# Side-chain changes in an antibody Fv modelled against the toxin RelE

The site on the addiction module toxin RelE from Candidatus Kaiserbacteria poses a mixed chemical problem: a binder must cover a hydrophobic helical surface while satisfying the charged groups beside it. All structures and effects described here come from computer prediction, not measurement.

Target sequence: MYSIVSSHRFSRSLKKIQTSGTFSTSAASNFELIVICLKRGQAVLTTRRDHALASDMSAYRECHIKGDLLLVYRRFDSELIIELVDIGTHAQIFG

Starting Fv: VH: EVQLQQSGAELVKPGASVKLSCKASGYISIYAEVHWVKQRPGRGLEWIGRIDTYYGDTKYNEKFKSKATLTVDKPSSTAYMQLSSLTSEDSAVYYCARLDYTWLGDSIYWGQGTTLTVSS VL: QAVVTQESALTTSPGETVTLTCRSSTGASIRRFFVNWVQEKPDHLFTGLIGGTSDRTPGVPARFSGSLIGNKAALTITGAQTEDEAIYFCALDSTTSMVFGGGTKLTVL

Backbone model:
């Protein structure tokens, strides 16, 4: 079982997309299902296109919530922690 | 807030089968698990198994694998447990417990219990 | 299948803080489980208190909290009340199974 922790960056980004109206009901549902999967150590569905980030960010993973909306997270298998790192479009996270 | 309503008491003969129900009302999360629990006097709480409400995935206590069958009906938010080949050892109070999951936290709700009496 | 250990009985007084504990008898790390706490009152009245180790179920009084202390799960009642006299069960959820403790009988005098 993994504990979920949120970074300050994740919390700020989530508030931003909630306020802008880009976090639809279906996006919220998909986000819930992804986090539940992660909490229980289950495989993320292939339709979420979960993968490790490249290069020096290889400890981080990203998966698709809906359209271009992404979740960036990090898994600590020894501590059993999932850190929610950021949420948003590719431009919002990386730009 | 979720409320769970279980089906009424059952009096059945050995060898029969029975199907118990657990209906959820109120706010319903997209993903939940319905767990079934057996209670007999002096024997504490025994976990029978669980079924999730989104995928229909089941897990069973090995002790109950050949005794219990769990199903869900998503449109009615009702979970079912069928108990087969009943014996006096199956006489107990049976509870459903619903675990609702969200990214912000989990919640746990219990039904009122269904008394099953197996008597010849 | 793992056995779950709880105190058999505890006594407290109104206004006191009391902590009930729950552990795996095999010594398995408590962090590998989600811990649920449920209250049983007379006439088989069960009320879910804590899910996911520390998450208070809506409608449960704020005096109830769940946590981990070392390799044990803990249910803390801050400012116990007479109506808190009950049997408290913990359950260890490993995703493939759930195992209940024997319950702690809490007396509030």
């Amino acid at each position: 079982m993994y504990s979920i922790v949120s970074s300050h960056r994740f919390s700020r980004s989530l508030k931003k997309i909630q306020t802008s109206g880009t976090f639809s009901t279906s996006a919220a549902s998909n986000f819930e299902l992804i986090v539940i999967c992660l909490k229980r150590g289950q495989a993320v569905l292939t339709t979420r296109r979960d993968h490790a980030l490249a290069s020096d960010m290889s400890a981080y993973r990203e998966c698709h919530i809906k359209g271009d909306l992404l979740l960036v997270y990090r898994r600590f298998d020894s501590e059993l922690i999932i850190e929610l790192v950021d949420i948003g479009t590719h431009a919002q996270i990386f730009g | 807030e979720v409320q769970l309503q279980q089906s009424g008491a059952e009096l059945v003969k050995p060898g029969a089968s029975v199907k118990l129900s657990c209906k959820a009302s109120g706010y319903i999360s997209i993903y939940a698990e319905v767990h079934w629990v057996k209670q007999r006097p002096g024997r504490g709480l025994e976990w029978i198994g669980r079924i999730d409400t989104y995928y229909g995935d089941t897990k069973y206590n090995e002790k109950f694998k050949s005794k219990a069958t769990l199903t869900v009906d998503k449109p009615s938010s009702t979970a079912y447990m069928q108990l087969s080949s009943l014996t006096s050892e199956d006489s107990a109070v049976y509870y459903c417990a619903r675990l609702d999951y969200t990214w912000l936290g989990d919640s746990i709700y219990w039904g009122q219990g269904t008394t099953l009496t197996v008597s010849s | 299948q793992a056995v779950v250990t709880q105190e058999s009985a505890l006594t407290t007084s109104p206004g006191e803080t009391v902590t009930l504990t729950c552990r795996s008898s095999t010594g398995a790390s408590i962090r590998r489980f989600f811990v649920n706490w449920v209250q049983e009152k007379p006439d088989h009245l069960f009320t879910g208190l804590i899910g996911g180790t520390s998450d208070r179920t809506p409608g449960v009084p704020a005096r109830f909290s769940g946590s981990l202390i070392g390799n044990k799960a803990a249910l803390t009642i801050t400012g116990a009340q007479t109506e808190d006299e009950a049997i408290y069960f913990c359950a260890l959820d490993s995703t493939t199974s759930m195992v209940f403790g024997g319950g702690t009988k809490l007396t509030v005098l």

The prefixes H: and L: mark the antibody's heavy and light chains, each numbered sequentially; unprefixed residues belong to the target. Initially, H:W103 in CDR-H3 lies against F10, L14, F31, E32, V35 and L84, while H:E33 and H:D106 form salt bridges with R40 and K39, respectively. Each mutant is compared with the parent sequence, the best design up to that point.

## 1. Mutant at H:54 and H:102

The changes are Y to Q at position H:54, which rests on L33, and T to V at position H:102, which grazes E32 and K39. The modelled interface deteriorates sharply. No reliable pose emerges, perhaps because an aromatic contact is lost, a hydroxyl near charged groups is removed, or both.

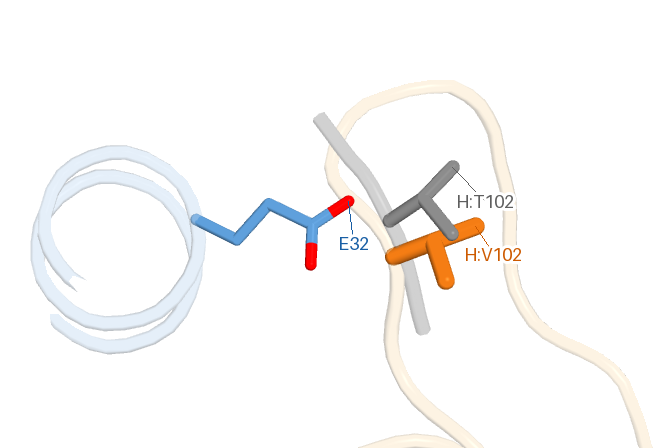
The T to V change at H:102 near E32, with the old side chain gray, the new one orange and target residues blue. Throughout, dashed lines are the polar contacts of just the one model drawn; the text goes by what most predictions agree on, which may be fewer bonds.

## 2. Mutant at H:102 and L:32

This mutant combines T to N at position H:102, beside E32 and K39, with R to S at position L:32, in light contact with M1 and L80. Again the modelled interface deteriorates greatly, leaving the pose uncertain. Asparagine is polar, so polarity at H:102 does not by itself preserve the complex, although the lost arginine could be responsible.

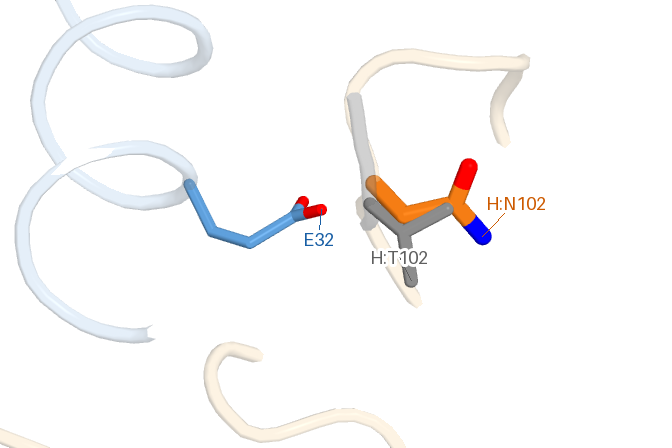
The T to N change at H:102, with E32.

## 3. Mutant at H:31 and L:95

Y to E at position H:31 replaces a ring lying on L33 and I36, and T to S at position L:95 trims a residue against M1 and R40. The modelled interface deteriorates. There is no dependable pose, but a carboxylate plausibly suits the two aliphatic side chains poorly.

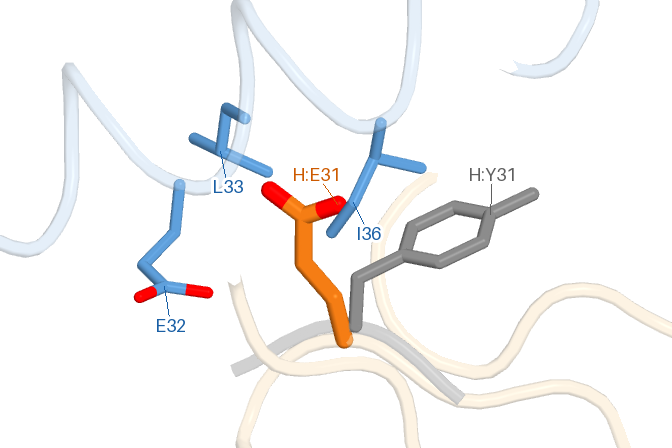
The Y to E change at H:31, laid onto the parent pose, with E32, L33 and I36.

## 4. Mutant at L:31 and L:95

R to K at position L:31 alters a residue that brushes M1 and L80; T to R at position L:95 lengthens one that meets M1 and R40. The modelled interface is essentially unchanged, and the parent sequence stays. L:K31 contacts L80, while L:R95 keeps both neighbours and hydrogen-bonds to the R40 backbone. These added contacts bring no evident advantage.

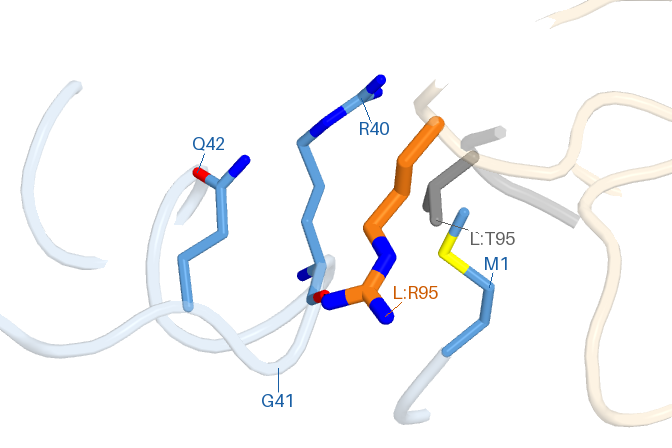
The T to R change at L:95, with M1, R40, G41 and Q42.

## 5. Mutant at H:31 and L:93

Here Y to R at position H:31, over L33 and I36, accompanies D to E at position L:93, marginally touching M1 and R40. A large deterioration of the modelled interface follows, with no trustworthy pose. Both charge signs at H:31 have now fared poorly, suggesting a preference for the ring, though neither was tested alone.

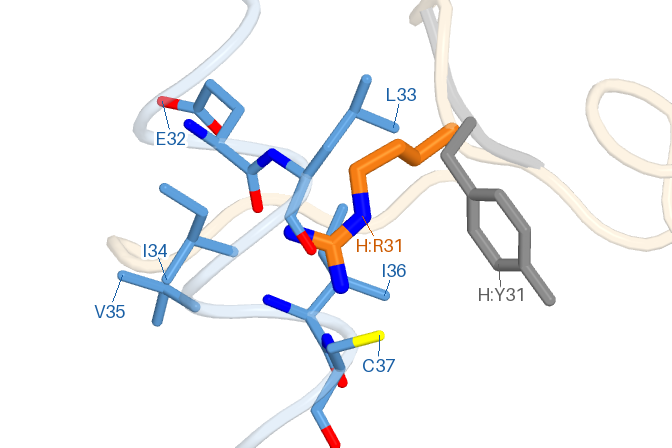
The Y to R change at H:31, laid onto the parent pose, with E32 through C37.

## 6. Mutant at L:33 and L:94

F to R at position L:33 and S to K at position L:94 replace two residues that only skim M1. The modelled interface deteriorates severely, and the pose is unresolved. Such faint contacts do not explain the loss; added positive charge near the target's amino terminus and R40 may be unfavorable.

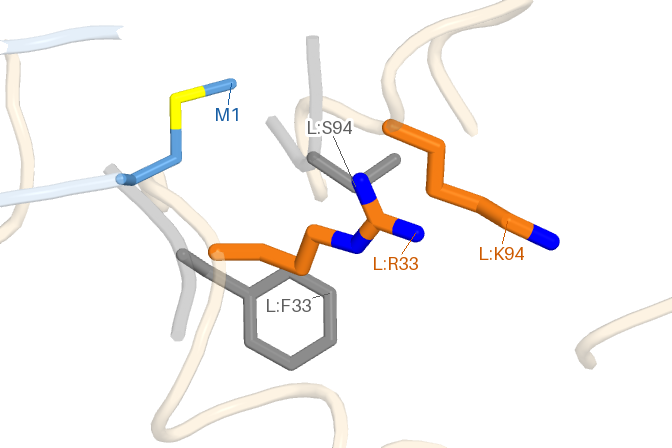
The F to R change at L:33 and S to K change at L:94, with M1.

## 7. Mutant at H:104 and H:105

The changes are L to I at position H:104 and G to D at position H:105, CDR-H3 residues with no persistent target contact. The modelled interface improves, and this mutant becomes the parent sequence. H:I104 remains out of contact and H:D105 just reaches K39, while elsewhere H:Y55 gains L45 and L:F34 gains R40. The pair may adjust the loop's shape or complement the nearby positive charge, but their contributions cannot be separated.

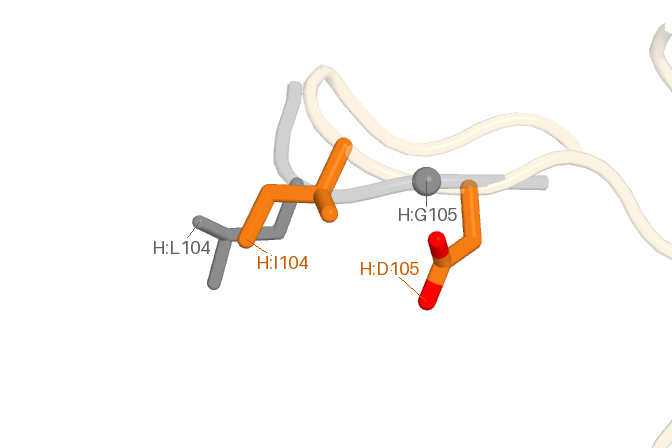
The L to I change at H:104 and G to D change at H:105, with no target residue close enough to draw.

## 8. Mutant at H:101 and H:102

Y to D at position H:101 removes a ring that covers I36 and R40 and hydrogen-bonds to the latter. T to W at position H:102 enlarges a residue whose backbone now bonds to K39. The modelled interface deteriorates markedly. No credible pose remains; aspartate probably cannot replace the ring's packing, and tryptophan may crowd the loop.

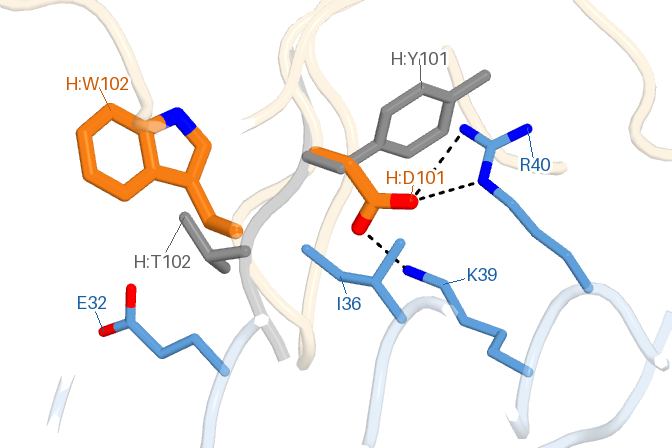
The Y to D change at H:101 and T to W change at H:102, with E32, I36, K39 and R40.

## 9. Mutant at H:55 and L:34

This mutant pairs Y to F at position H:55, against L45, with F to K at position L:34, against M1, K39 and R40. The modelled interface improves, and both changes pass into the parent sequence.

H:F55 now contacts C37, Q42 and L45, while L:K34 keeps M1 and hydrogen-bonds to S3. Q42 gains hydrogen bonds from H:Y31 and H:D52, and H:R50 no longer sits close to the like-charged R40. Removing the hydroxyl may let the ring settle into a largely nonpolar patch, although the lysine could matter as much.

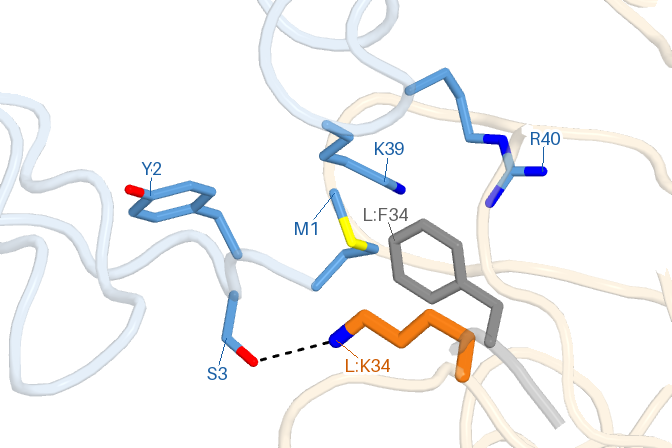
The F to K change at L:34, with M1, Y2, S3, K39 and R40.

## 10. Mutant at H:104 and L:31

I to T at position H:104 affects a residue now grazing K39, and R to H at position L:31 affects one whose backbone bonds to that of M1. The modelled interface holds about level, so the parent sequence is retained. H:T104 still grazes K39, and L:H31 only brushes M1 and L80. Both positions appear peripheral enough to tolerate different chemistry.

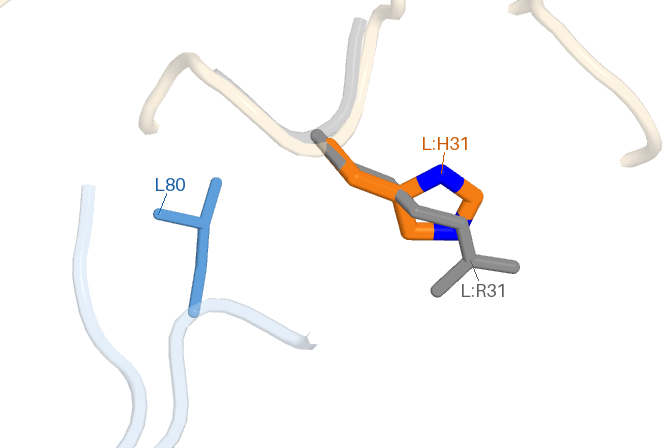
The R to H change at L:31, with L80.

## 11. Mutant at H:33 and H:55

E to F at position H:33 replaces a salt-bridge partner of R40, and F to N at position H:55 replaces the ring on C37, Q42 and L45. The modelled interface deteriorates greatly. H:F33 touches M1, H:N55 has no lasting contact, and H:Y31 loses L33 and Q42. H:D52 pairs with R40 instead, which apparently cannot offset the combined losses.

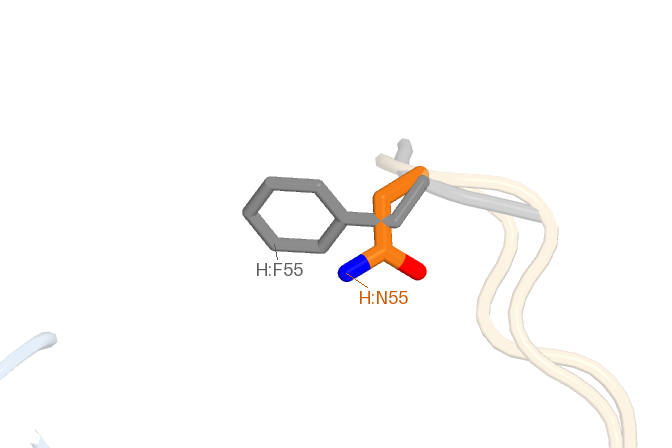
The F to N change at H:55, with the parent laid onto the new pose and no target residue close enough to draw.

## 12. Mutant at H:103 and L:93

W to P at position H:103 removes the indole from the patch around F31 and V35, at a residue whose backbone bonds to E32. D to S at position L:93 removes what is now a salt bridge with R40. The deterioration of the modelled interface is large, and no pose is well defined. Proline can neither fill that space nor donate a backbone hydrogen bond, and the lost charge may add to the damage.

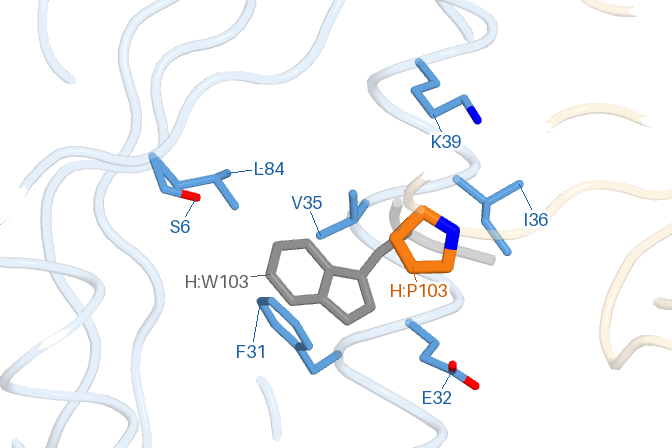
The W to P change at H:103, with S6, F31, E32, V35, I36, K39 and L84.

## 13. Mutant at L:93 and L:95

D to E at position L:93 extends the acid paired with R40, alongside T to P at position L:95, which contacts M1 and R40. The modelled interface deteriorates. L:E93 keeps the salt bridge and meets M1, but L:P95 loses R40. H:Y31 and H:D52 lose their bonds to Q42, and H:R50 again approaches R40, suggesting that altered CDR-L3 geometry disturbs the neighbouring polar network.

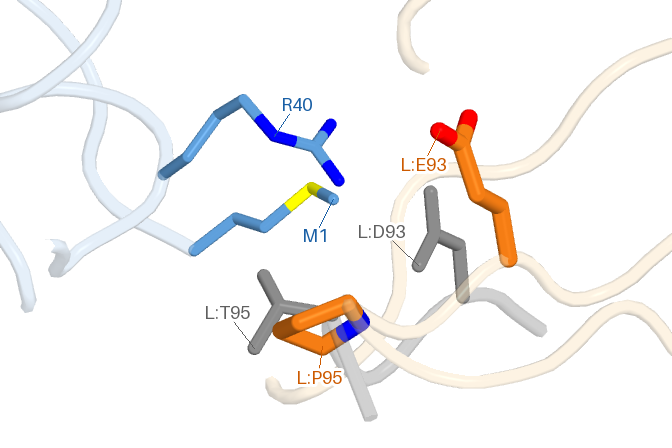
The D to E change at L:93 and T to P change at L:95, with M1 and R40.

## 14. Mutant at H:55 and H:101

The changes are F to W at position H:55, on C37, Q42 and L45, and Y to R at position H:101, on I36 and R40. The modelled interface deteriorates steeply, with no convincing placement. The indole may be too bulky, and the new arginine would bring like charge toward R40.

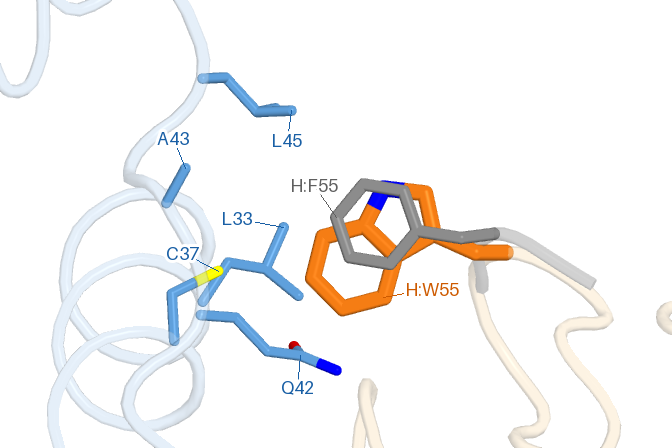
The F to W change at H:55, with L33, C37, Q42, A43 and L45.

## 15. Mutant at H:50 and H:105

R to Q at position H:50 and D to Y at position H:105 replace residues lightly touching Q42 and K39, respectively. Little changes in the modelled interface, and the parent sequence stands. H:Q50 makes no stable contact, while H:Y105 still skims K39. Charge at H:105 therefore seems dispensable, unless the two changes offset each other.

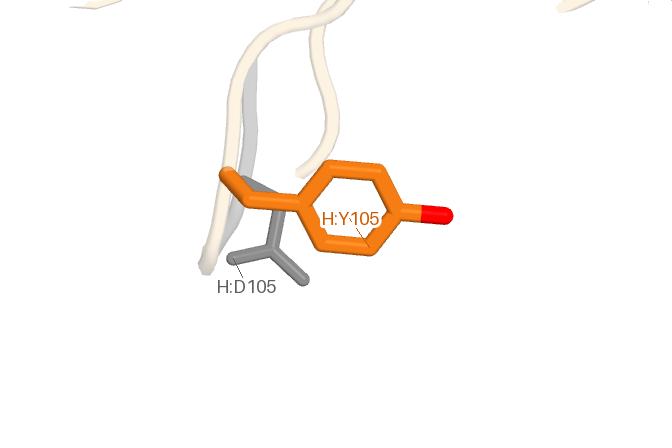
The D to Y change at H:105, with no target residue close enough to draw.

## 16. Mutant at H:55 and L:93

F to M at position H:55 replaces the ring against C37, Q42 and L45, while D to G at position L:93 deletes an acid paired with R40. The modelled interface deteriorates heavily. Neither new residue holds a contact, the bonds to Q42 disappear, and both H:D52 and H:R50 lie close to R40. Flexible methionine may fit less well than a flat ring, while glycine may loosen CDR-L3.

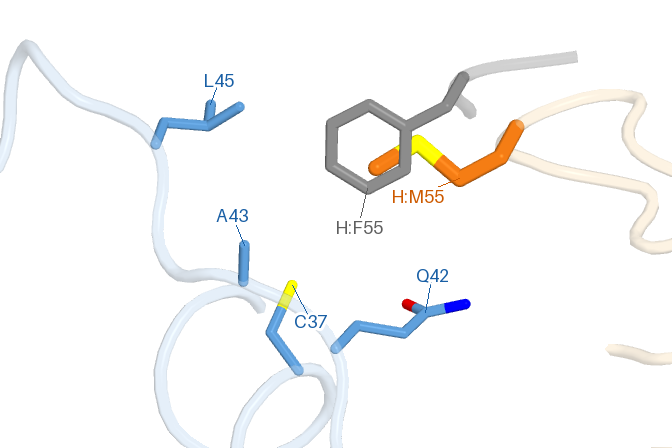
The F to M change at H:55, with C37, Q42, A43 and L45.

## What the predictions favor

The best design is mutant 9, carrying H:I104, H:D105, H:F55 and L:K34. Its modelled interface is greatly improved over the start, though predicted with only moderate confidence.

Final Fv: VH: EVQLQQSGAELVKPGASVKLSCKASGYISIYAEVHWVKQRPGRGLEWIGRIDTYFGDTKYNEKFKSKATLTVDKPSSTAYMQLSSLTSEDSAVYYCARLDYTWIDDSIYWGQGTTLTVSS VL: QAVVTQESALTTSPGETVTLTCRSSTGASIRRFKVNWVQEKPDHLFTGLIGGTSDRTPGVPARFSGSLIGNKAALTITGAQTEDEAIYFCALDSTTSMVFGGGTKLTVL

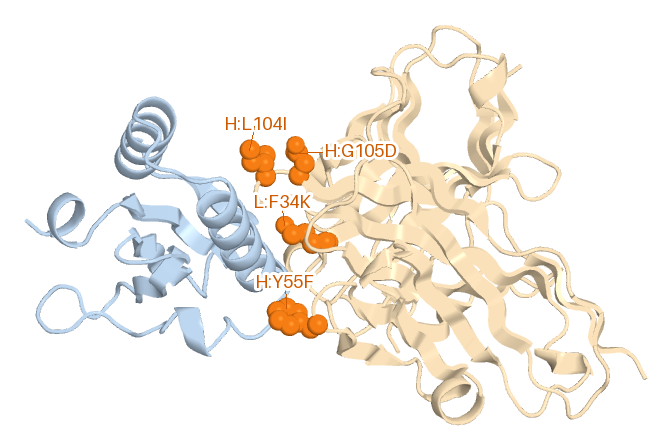
The final complex, with the target pale blue, the binder pale orange and side chains differing from the start as orange spheres.

Because every mutant carries two changes, preferences at single positions remain inferences. The predictions favor aromatic coverage of the hydrophobic surface: H:W103 on the patch around F31 and V35, H:Y101 on I36, H:Y31 and H:Y54 on L33, and H:F55 on C37 and L45. They also favor complementary polar groups, with H:E33 and L:D93 facing R40, H:D106 facing K39, H:Y31 and H:D52 bonding to Q42, and L:K34 reaching S3. Threonine is best kept at H:102, whereas H:50, H:104, H:105 and L:31 appear more permissive.

The models argue against replacing the central rings with charged or small residues, removing the acids around R40, placing proline at H:103 or L:95, and adding positive charge at L:33 and L:94 together.